The target is a YCII-related domain-containing protein from Leptospira. The site combines a helical face, the loops on either side of it and a short stretch of strand.

Target sequence: MMKKYLFLSVGFEKPTQEIMQAWGKWFSSIKDRLADSGGHFAIGREVTRKGTIQLPLDLNSITGYIIVNAENMDQAEEIARNCPIITSLKIFEIMSAKG

Starting nanobody: QVQLVESGGGLVQAGDSLRVSCAGSGFTFSRYTLGWFRQAPGKEREFVASILPEGDTFYADSVRGRFTISRDNAESMMYLQMNSLKPEDTAVYYCAASRNRYIQVQVGDPNAYWGQGTQVTVSS

Modelled complex:
């Protein structure tokens, strides 16, 4: 019984060869679990009841997403454990309408 | 429809230079990370080079200093200039595009787009 988990990468640093290689190695290690290899975000805005805020691009920003298949949150966390994170990786279970 | 089409492959002698090209259509070319991969007979497809939307470039150790990746977003073209070619560079060269900046080892990425490949053969 596989579920989908949204991984949100947090943090931005200028990419280096070493960072690119570390992320590539991690992606390769989880390739059979990928539902969506994701992407990096370009620009962001936050729309609130009081107006629109331009989202920054810094160490606390959500900078990208990935979707993985896992049986439960514990397994999703295990998949994330060796991720070469910059600040953090936020993990959310994507709820299925069927249950 | 997303398309990537490689061209410029051929037969050259060791030590020669060759430039291969990749034409992209059907997507916003300037927003994608682009890359070159290659596959020699009996081997797995391997990363060669990548270039980010911002222009930063990354190379496999085996080609560093000899190959140069570039992009022309206005013409939706990507290039790989290959200098000082060796017989070991013989392979089918594939261009790839992805919104993921870590394209360089994601041969199995289900969201990457791939071209059909162009053959480069380097004789000794």
């Amino acid at each position: 019984m596989m579920k989908k988990y949204l991984f949100l990468s947090v943090g931005f640093e200028k990419p280096t060869q070493e960072i690119m290689q570390a992320w590539g190695k991690w992606f390769s290690s989880i390739k059979d679990r990928l539902a969506d290899s994701g992407g990096h975000f370009a620009i962001g805005r936050e729309v609130t009841r009081k107006g629109t805020i331009q989202l920054p691009l810094d160490l606390n920003s959500i900078t990208g997403y990935i979707i993985v298949n896992a049986e439960n949150m514990d397994q999703a966390e295990e998949i994330a454990r060796n991720c070469p994170i910059i600040t953090s990786l936020k993990i959310f279970e994507i709820m299925s309408a069927k249950g | 429809q997303v398309q990537l089409v490689e061209s410029g492959g051929g037969l050259v002698q060791a030590g020669d230079s060759l430039r291969v090209s990749c034409a992209g259509s059907g997507f916003t070319f300037s927003r994608y990370t682009l890359g070159w991969f290659r596959q020699a007979p009996g081997k797995e497809r391997e990363f060669v080079a990548s270039i980010l939307p911002e222009g930063d470039t990354f190379y496999a150790d085996s080609v560093r200093g000899r190959f140069t990746i570039s992009r022309d977003n206005a013409e939706s073209m990507m290039y790989l200039q290959m200098n000082s070619l060796k017989p070991e560079d013989t392979a089918v060269y594939y261009c790839a595009a992805s919104r993921n900046r870590y394209i360089q080892v994601q041969v199995g990425d289900p969201n990457a787009y791939w071209g059909q490949g162009t053959q480069v053969t380097v004789s000794s």

Numbering runs sequentially along each chain, not by an antibody scheme. Nothing here has been tested at the bench: the structures and all effects on binding are computed predictions.

At the start, the binder's CDR2 places F58 against target P15, T16, Q17 and M20. In CDR3, Y102 lies against target M20, W23, F27 and H40, while N100, R101, D109 and N111 hydrogen-bond to the target loop spanning D36 to H40. Each candidate mutates the baseline, the best binder design so far, and is compared with it.

## Candidate 1: R101W and V105G

Applied to the starting design, R101W with V105G is predicted to favor binding strongly. W101 keeps arginine's packing and backbone hydrogen bond with target H40, and its broad ring also reaches target F12 and P15. V105 has no stable contact, whereas glycine grazes target G24, F27 and S28. Either extra nonpolar packing or a closer approach to the helix could help, and this pair cannot separate them. Both mutations enter the baseline.

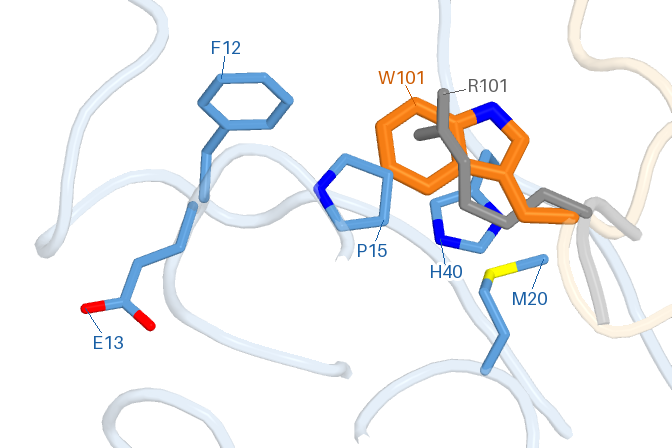
R101W near target F12, P15 and H40, with the old side chain gray, the new one orange and target residues blue. Dashes in these pictures mark polar contacts in a single prediction; some don't hold up in repeat predictions, and the text doesn't count them.

## Candidate 2: Y102H and G105R

By the model's reckoning, the Y102H/G105R variant is a far weaker binder than the baseline. Histidine retains tyrosine's helix contacts but loses target H40. Arginine replaces glycine's light touch with packing on target F27 and S37 and a hydrogen bond to the S37 backbone. Other contacts form, but binder D56 loses its salt bridge to target K14, and binder R99 its backbone bond to H40. The interface seems to rearrange at a net cost, and neither mutation is kept.

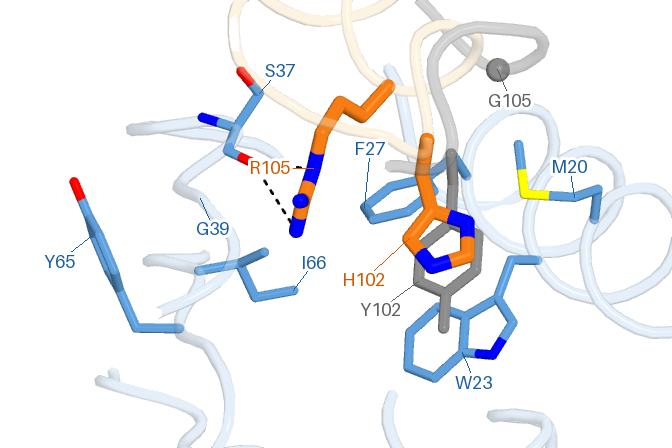
Y102H and G105R with target M20, W23, F27 and S37.

## Candidate 3: P110K

The modeled complex suggests that P110K leaves binding essentially unchanged from the baseline. Neither proline nor lysine holds a contact with the target, which probably explains why so different a side chain matters so little. P110 stays.

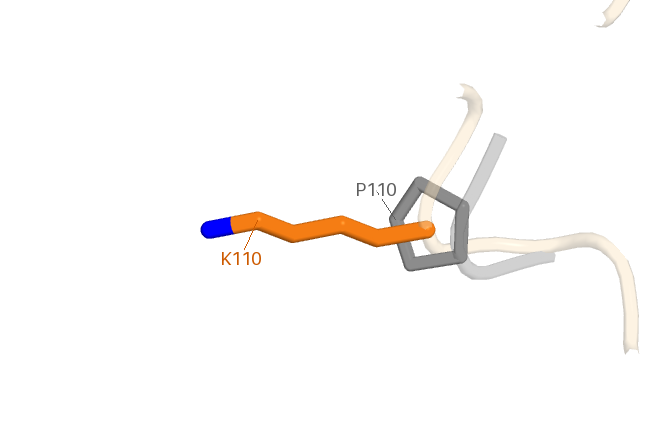
P110K, with no target residue close enough to draw.

## Candidate 4: W101P and G105V

Applied to the baseline, W101P with G105V is predicted to disfavor binding sharply. Beforehand, W101 engages target F12, P15 and H40, and G105 skims the target helix. The variant cannot be placed reliably, so there are no new contacts to explain the loss. Both mutations are dropped.

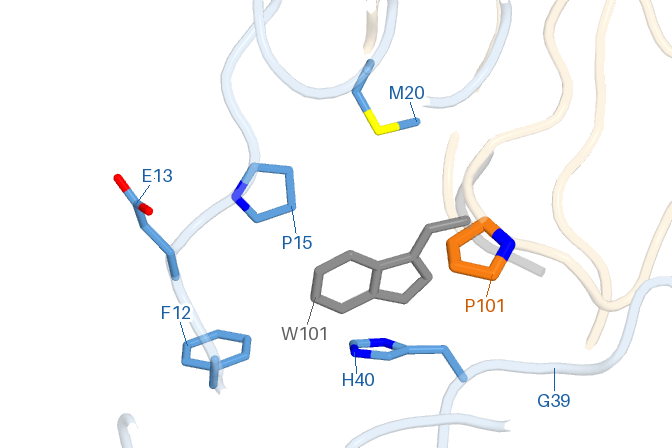
W101P with target F12, P15, M20 and H40.

## Candidate 5: Y102H and Q104F

By the model's reckoning, Y102H with Q104F makes a much weaker binder than the baseline. Of tyrosine's partners, histidine retains only target W23, and binder W101 loses its backbone bond to target H40. Q104 brushes target M20, Q21 and G24, while phenylalanine brushes only M20. The added ring apparently finds little to make up for the lost packing, and the baseline stands.

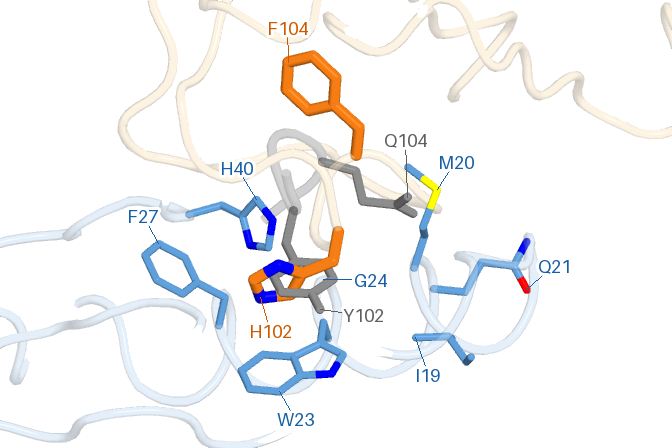
Y102H and Q104F with target M20, W23, F27 and H40.

## Candidate 6: Q106L

The modeled complex suggests that Q106L greatly tightens binding relative to the baseline. Glutamine hydrogen-bonds to target S37, whereas leucine packs against both S37 and F27. The neighboring binder backbone also gains hydrogen bonds, from G105 to target S28 and from V107 to target K31. A nonpolar side chain plausibly suits the F27 ring and seats this whole stretch against the helix. Q106L joins the baseline.

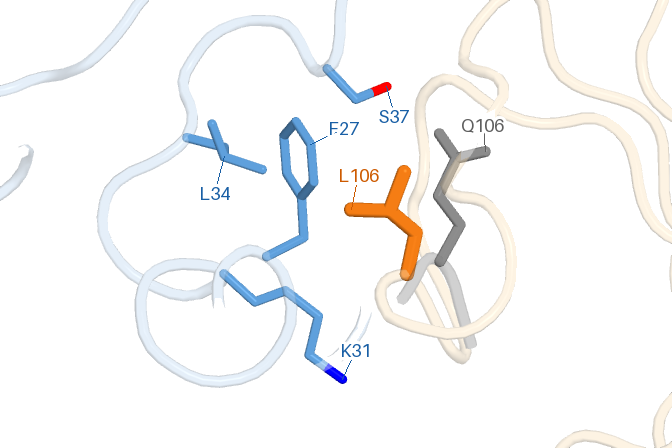
Q106L with target F27, K31, L34 and S37.

## Candidate 7: W101R

Applied to the new baseline, W101R is predicted to be binding-neutral. Restoring arginine trades packing on target F12 and P15 for M20 and preserves the H40 contacts. Undoing one half of a pair is informative: tryptophan is dispensable here, which hints that V105G drives the gain in candidate 1. W101 stays.

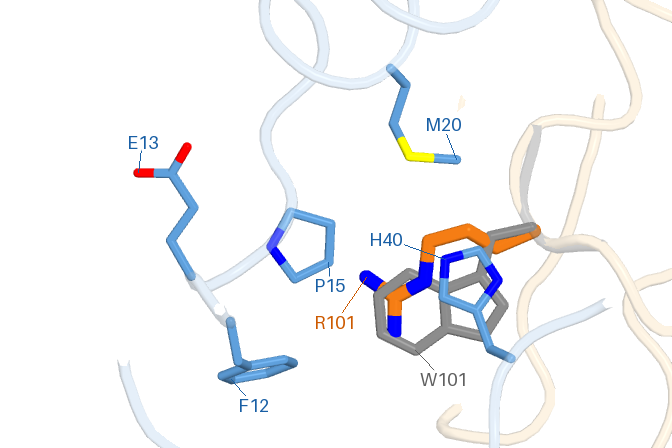
W101R with target F12, P15, M20 and H40.

## Candidate 8: N100S and G105A

By the model's reckoning, the N100S/G105A variant binds far more weakly than the baseline. N100 rests on target F27 and hydrogen-bonds to the S37 backbone, but the shorter serine only grazes that area. Alanine packs against target G24 and F27 in place of glycine's backbone bond to S28. Binder V107 also loses its bond to target K31. Either mutation could be responsible, and neither is kept.

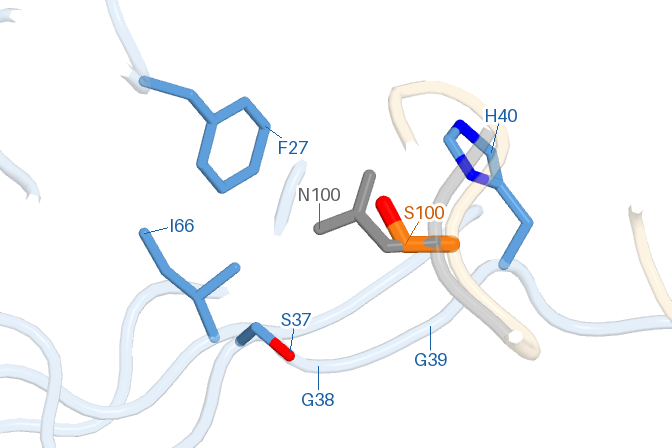
N100S with target F27, S37, G38, G39 and H40.

## Candidate 9: G105A

The modeled complex suggests that G105A alone loosens binding versus the baseline. Contact with target G24 and F27 again replaces the S28 bond, and binder Y59 and R64 lose their hold on target Q17. Even a methyl group seems enough to shift the binder. The loss is smaller than in candidate 8, implying that N100S adds a cost there. G105 stays.

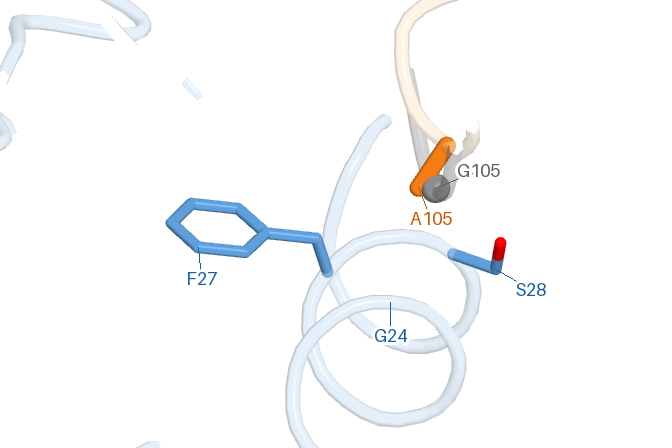
G105A with target G24, F27 and S28.

## Candidate 10: G105V

Applied to the baseline, G105V is expected to disfavor binding strongly. Valine finds no lasting contact, the backbone bonds to target S28 and K31 disappear, and binder L106 leaves target S37. A branched side chain probably keeps the loop from settling against the helix. This reversal is rejected, and it strengthens the case for glycine as the useful half of candidate 1.

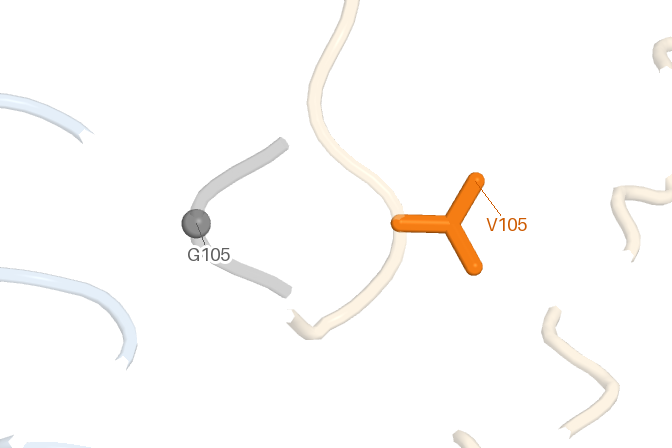
G105V, with the old binder laid onto the new pose and no target residue near enough to draw.

## Candidate 11: Y102L and D109S

By the model's reckoning, the Y102L/D109S variant is a far weaker binder than the baseline. Leucine keeps target M20, W23 and F27 but misses H40, and serine lacks aspartate's hydrogen bond to target S37. Binder G105 also loses its bond to target S28. Both replacements may be too short, though their effects cannot be separated. The baseline is unchanged.

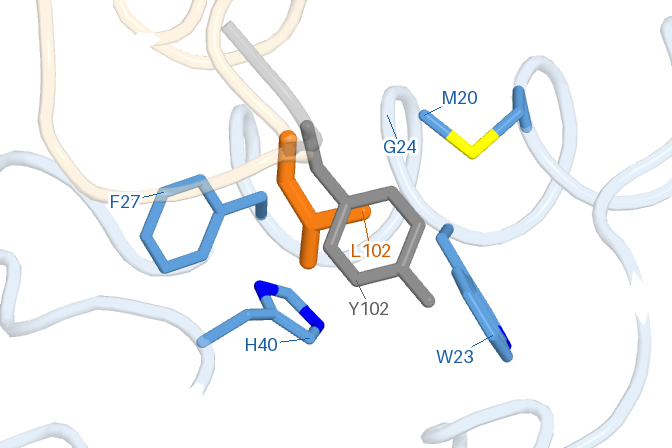
Y102L with target M20, W23, F27 and H40.

## Candidate 12: W101P

The modeled complex suggests that W101P alone does not appreciably change binding versus the baseline. Proline still lies against target H40 but gives up F12, P15 and the backbone hydrogen bond. Those contacts apparently add little overall, which makes G105V the likelier cause of the loss in candidate 4. W101 is retained.

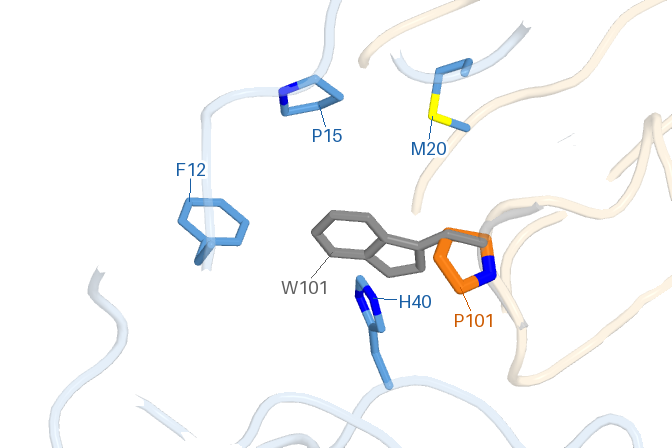
W101P beside target F12, P15, M20 and H40.

## Candidate 13: Y59S and N100L

Applied to the baseline, Y59S with N100L is predicted to disfavor binding heavily. S59 keeps the hydrogen bond to target Q17, which uses the binder's backbone. L100 still meets target F27, but its side chain cannot bond to the S37 backbone as asparagine does. Binder L106 and N111 also lose contacts with target S37. This points toward N100L without isolating it, and both mutations are discarded.

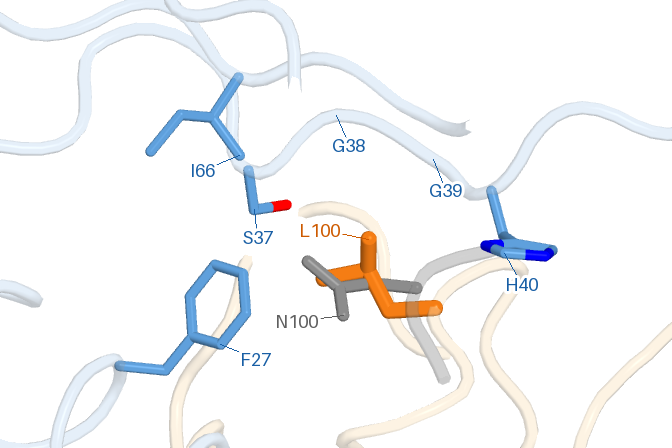
N100L with target F27, S37, G38 and I66.

## Candidate 14: W101Y and Y102E

By the model's reckoning, W101Y with Y102E gives a much weaker binder than the baseline. Y101 retains only packing on target H40. E102 loses H40 and puts a charge against target M20, W23 and F27. Since position 101 tolerates very different residues, the likelier cost is stripping water from a carboxylate on this nonpolar patch. Neither mutation is adopted.

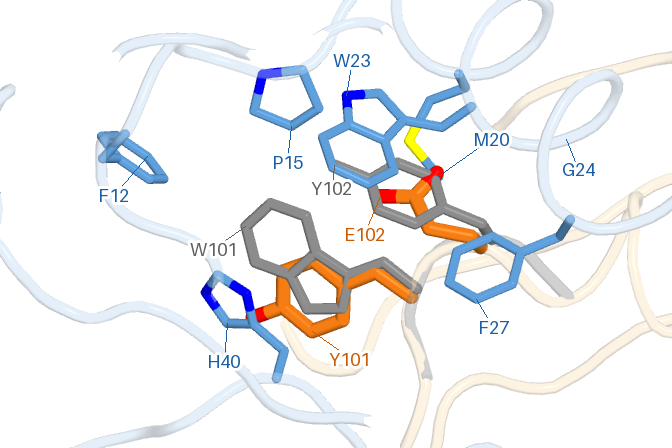
W101Y and Y102E with target P15, M20, W23, F27 and H40.

## Candidate 15: G105I

The modeled complex suggests that G105I loosens binding relative to the baseline. Isoleucine reaches target F27, L34, S37 and I66, but the backbone bond to S28 is lost, and binder L106 no longer touches target F27 or S37. The new side chain appears to take its neighbor's place, perhaps partly offsetting the disruption and so costing less than valine. Glycine remains.

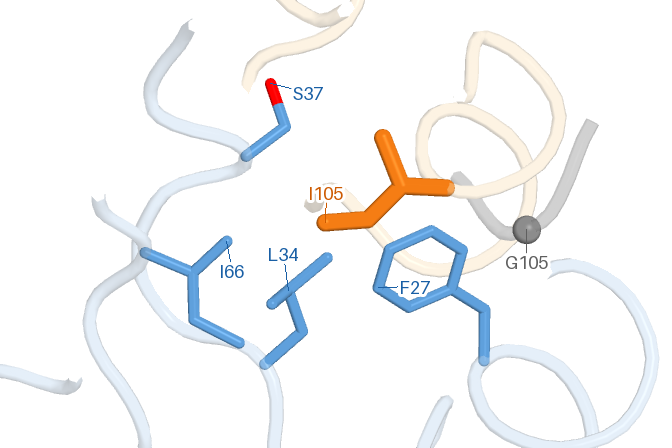
G105I with target F27, L34, S37 and I66, the old binder laid onto the new pose.

## Candidate 16: F58Q

Applied to the baseline, F58Q is predicted to disfavor binding. Phenylalanine spans target P15, T16, Q17 and M20, whereas glutamine holds only M20. Binder T57 gains a backbone bond to target Q17, but binder Y59 and R64 lose their contacts there. A flexible polar side chain seems a poor substitute for the flat ring, so F58 stays.

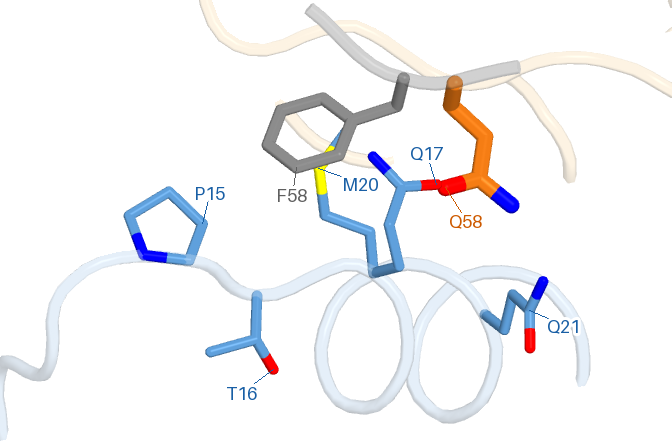
F58Q with target P15, T16, Q17 and M20.

## Candidate 17: W101Q and Y102M

By the model's reckoning, the W101Q/Y102M variant is a far weaker binder than the baseline. Q101 keeps only packing on target H40. Methionine covers target M20, W23 and F27 but, like histidine, leucine and glutamate at 102, misses H40. Nonpolar character alone may be insufficient without tyrosine's shape and reach. The pair is set aside.

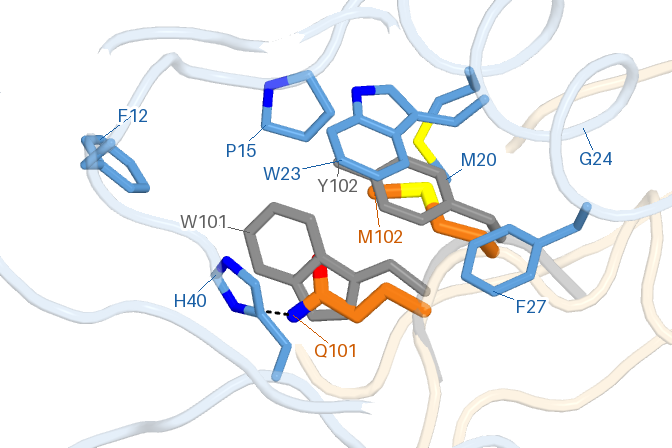
W101Q and Y102M with target P15, M20, W23, F27 and H40.

## Candidate 18: Q104D and L106F

The modeled complex suggests that Q104D with L106F greatly loosens binding versus the baseline. Beforehand, Q104 touches target M20 and bonds to its backbone, while L106 rests on target F27 and S37. The variant's placement is too uncertain for contacts to explain the result, and the baseline stands.

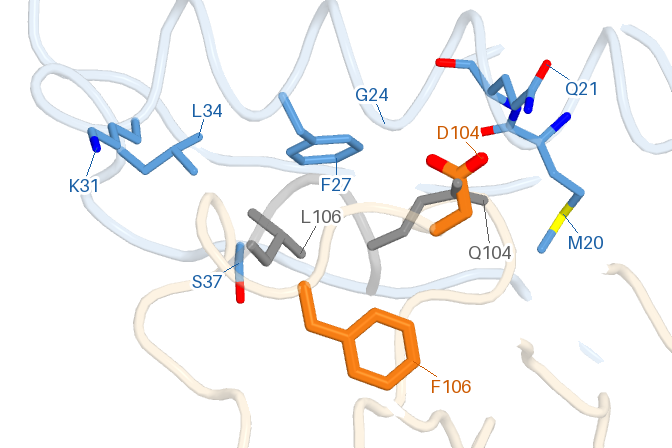
Q104D and L106F with target M20, F27, K31 and S37.

## Candidate 19: Q104E

Applied to the baseline, Q104E is computed to be roughly binding-neutral. Glutamate gives up the hydrogen bond to the target M20 backbone and only brushes M20 and Q21, while binder R64 gains a hydrogen bond to target Q17. The lost bond may be minor, or the new one may offset it. Q104 stays.

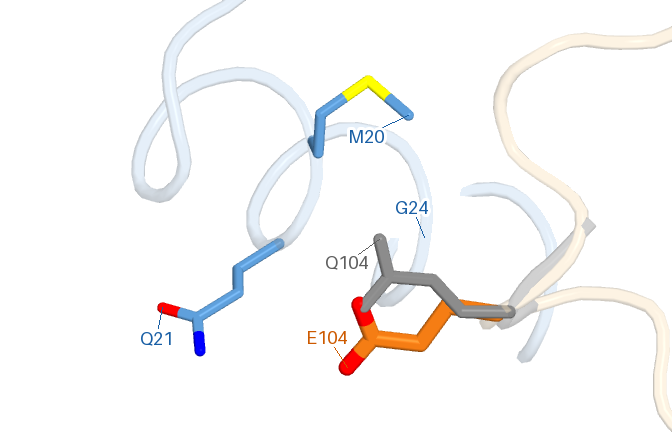
Q104E with target M20, Q21 and G24.

## The resulting design

The best design is candidate 6, which carries R101W, V105G and Q106L and is predicted to bind far better than the starting nanobody.

Final sequence: QVQLVESGGGLVQAGDSLRVSCAGSGFTFSRYTLGWFRQAPGKEREFVASILPEGDTFYADSVRGRFTISRDNAESMMYLQMNSLKPEDTAVYYCAASRNWYIQGLVGDPNAYWGQGTQVTVSS

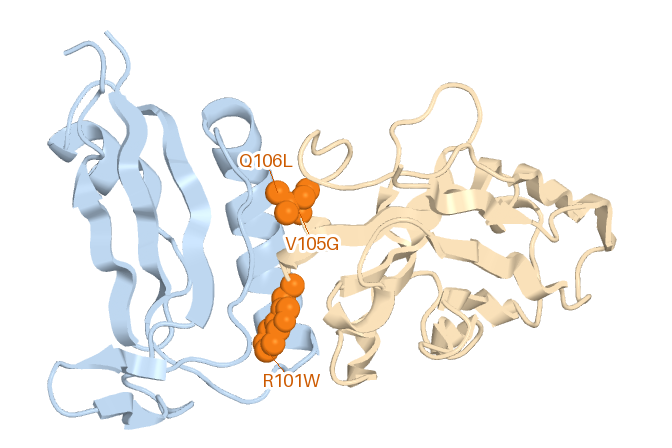
The whole final complex, with the target pale blue, the binder pale orange and side chains that differ from the start as orange spheres.

## What this target wants

The predictions favor a CDR3 that lies close against the target helix. The clearest evidence is for glycine at binder 105, where alanine, valine and isoleucine each do worse, and for leucine at 106, against target F27 and S37. Together they appear to let the binder backbone hydrogen-bond to target S28 and K31. In CDR2, the predictions favor aromatic F58 over polar glutamine for covering target P15, T16, Q17 and M20.

They also appear to favor tyrosine at binder 102, bridging the target's nonpolar helix face and H40, and hydrogen-bonding side chains at N100 and D109, facing target S37. These preferences are less certain because they rest on paired mutations. Binder D56 and R99 form salt bridges with target K14 and D36, respectively, but no mutation tests their worth.

Binder 101 accepts tryptophan, arginine or proline, 104 accepts glutamate and 110 accepts lysine, with little predicted change. The things to avoid, by these predictions, are a side chain at 105, a loss of the ring at 58 and, more tentatively, replacing Y102 or removing the polar contacts that N100 and D109 make with target S37.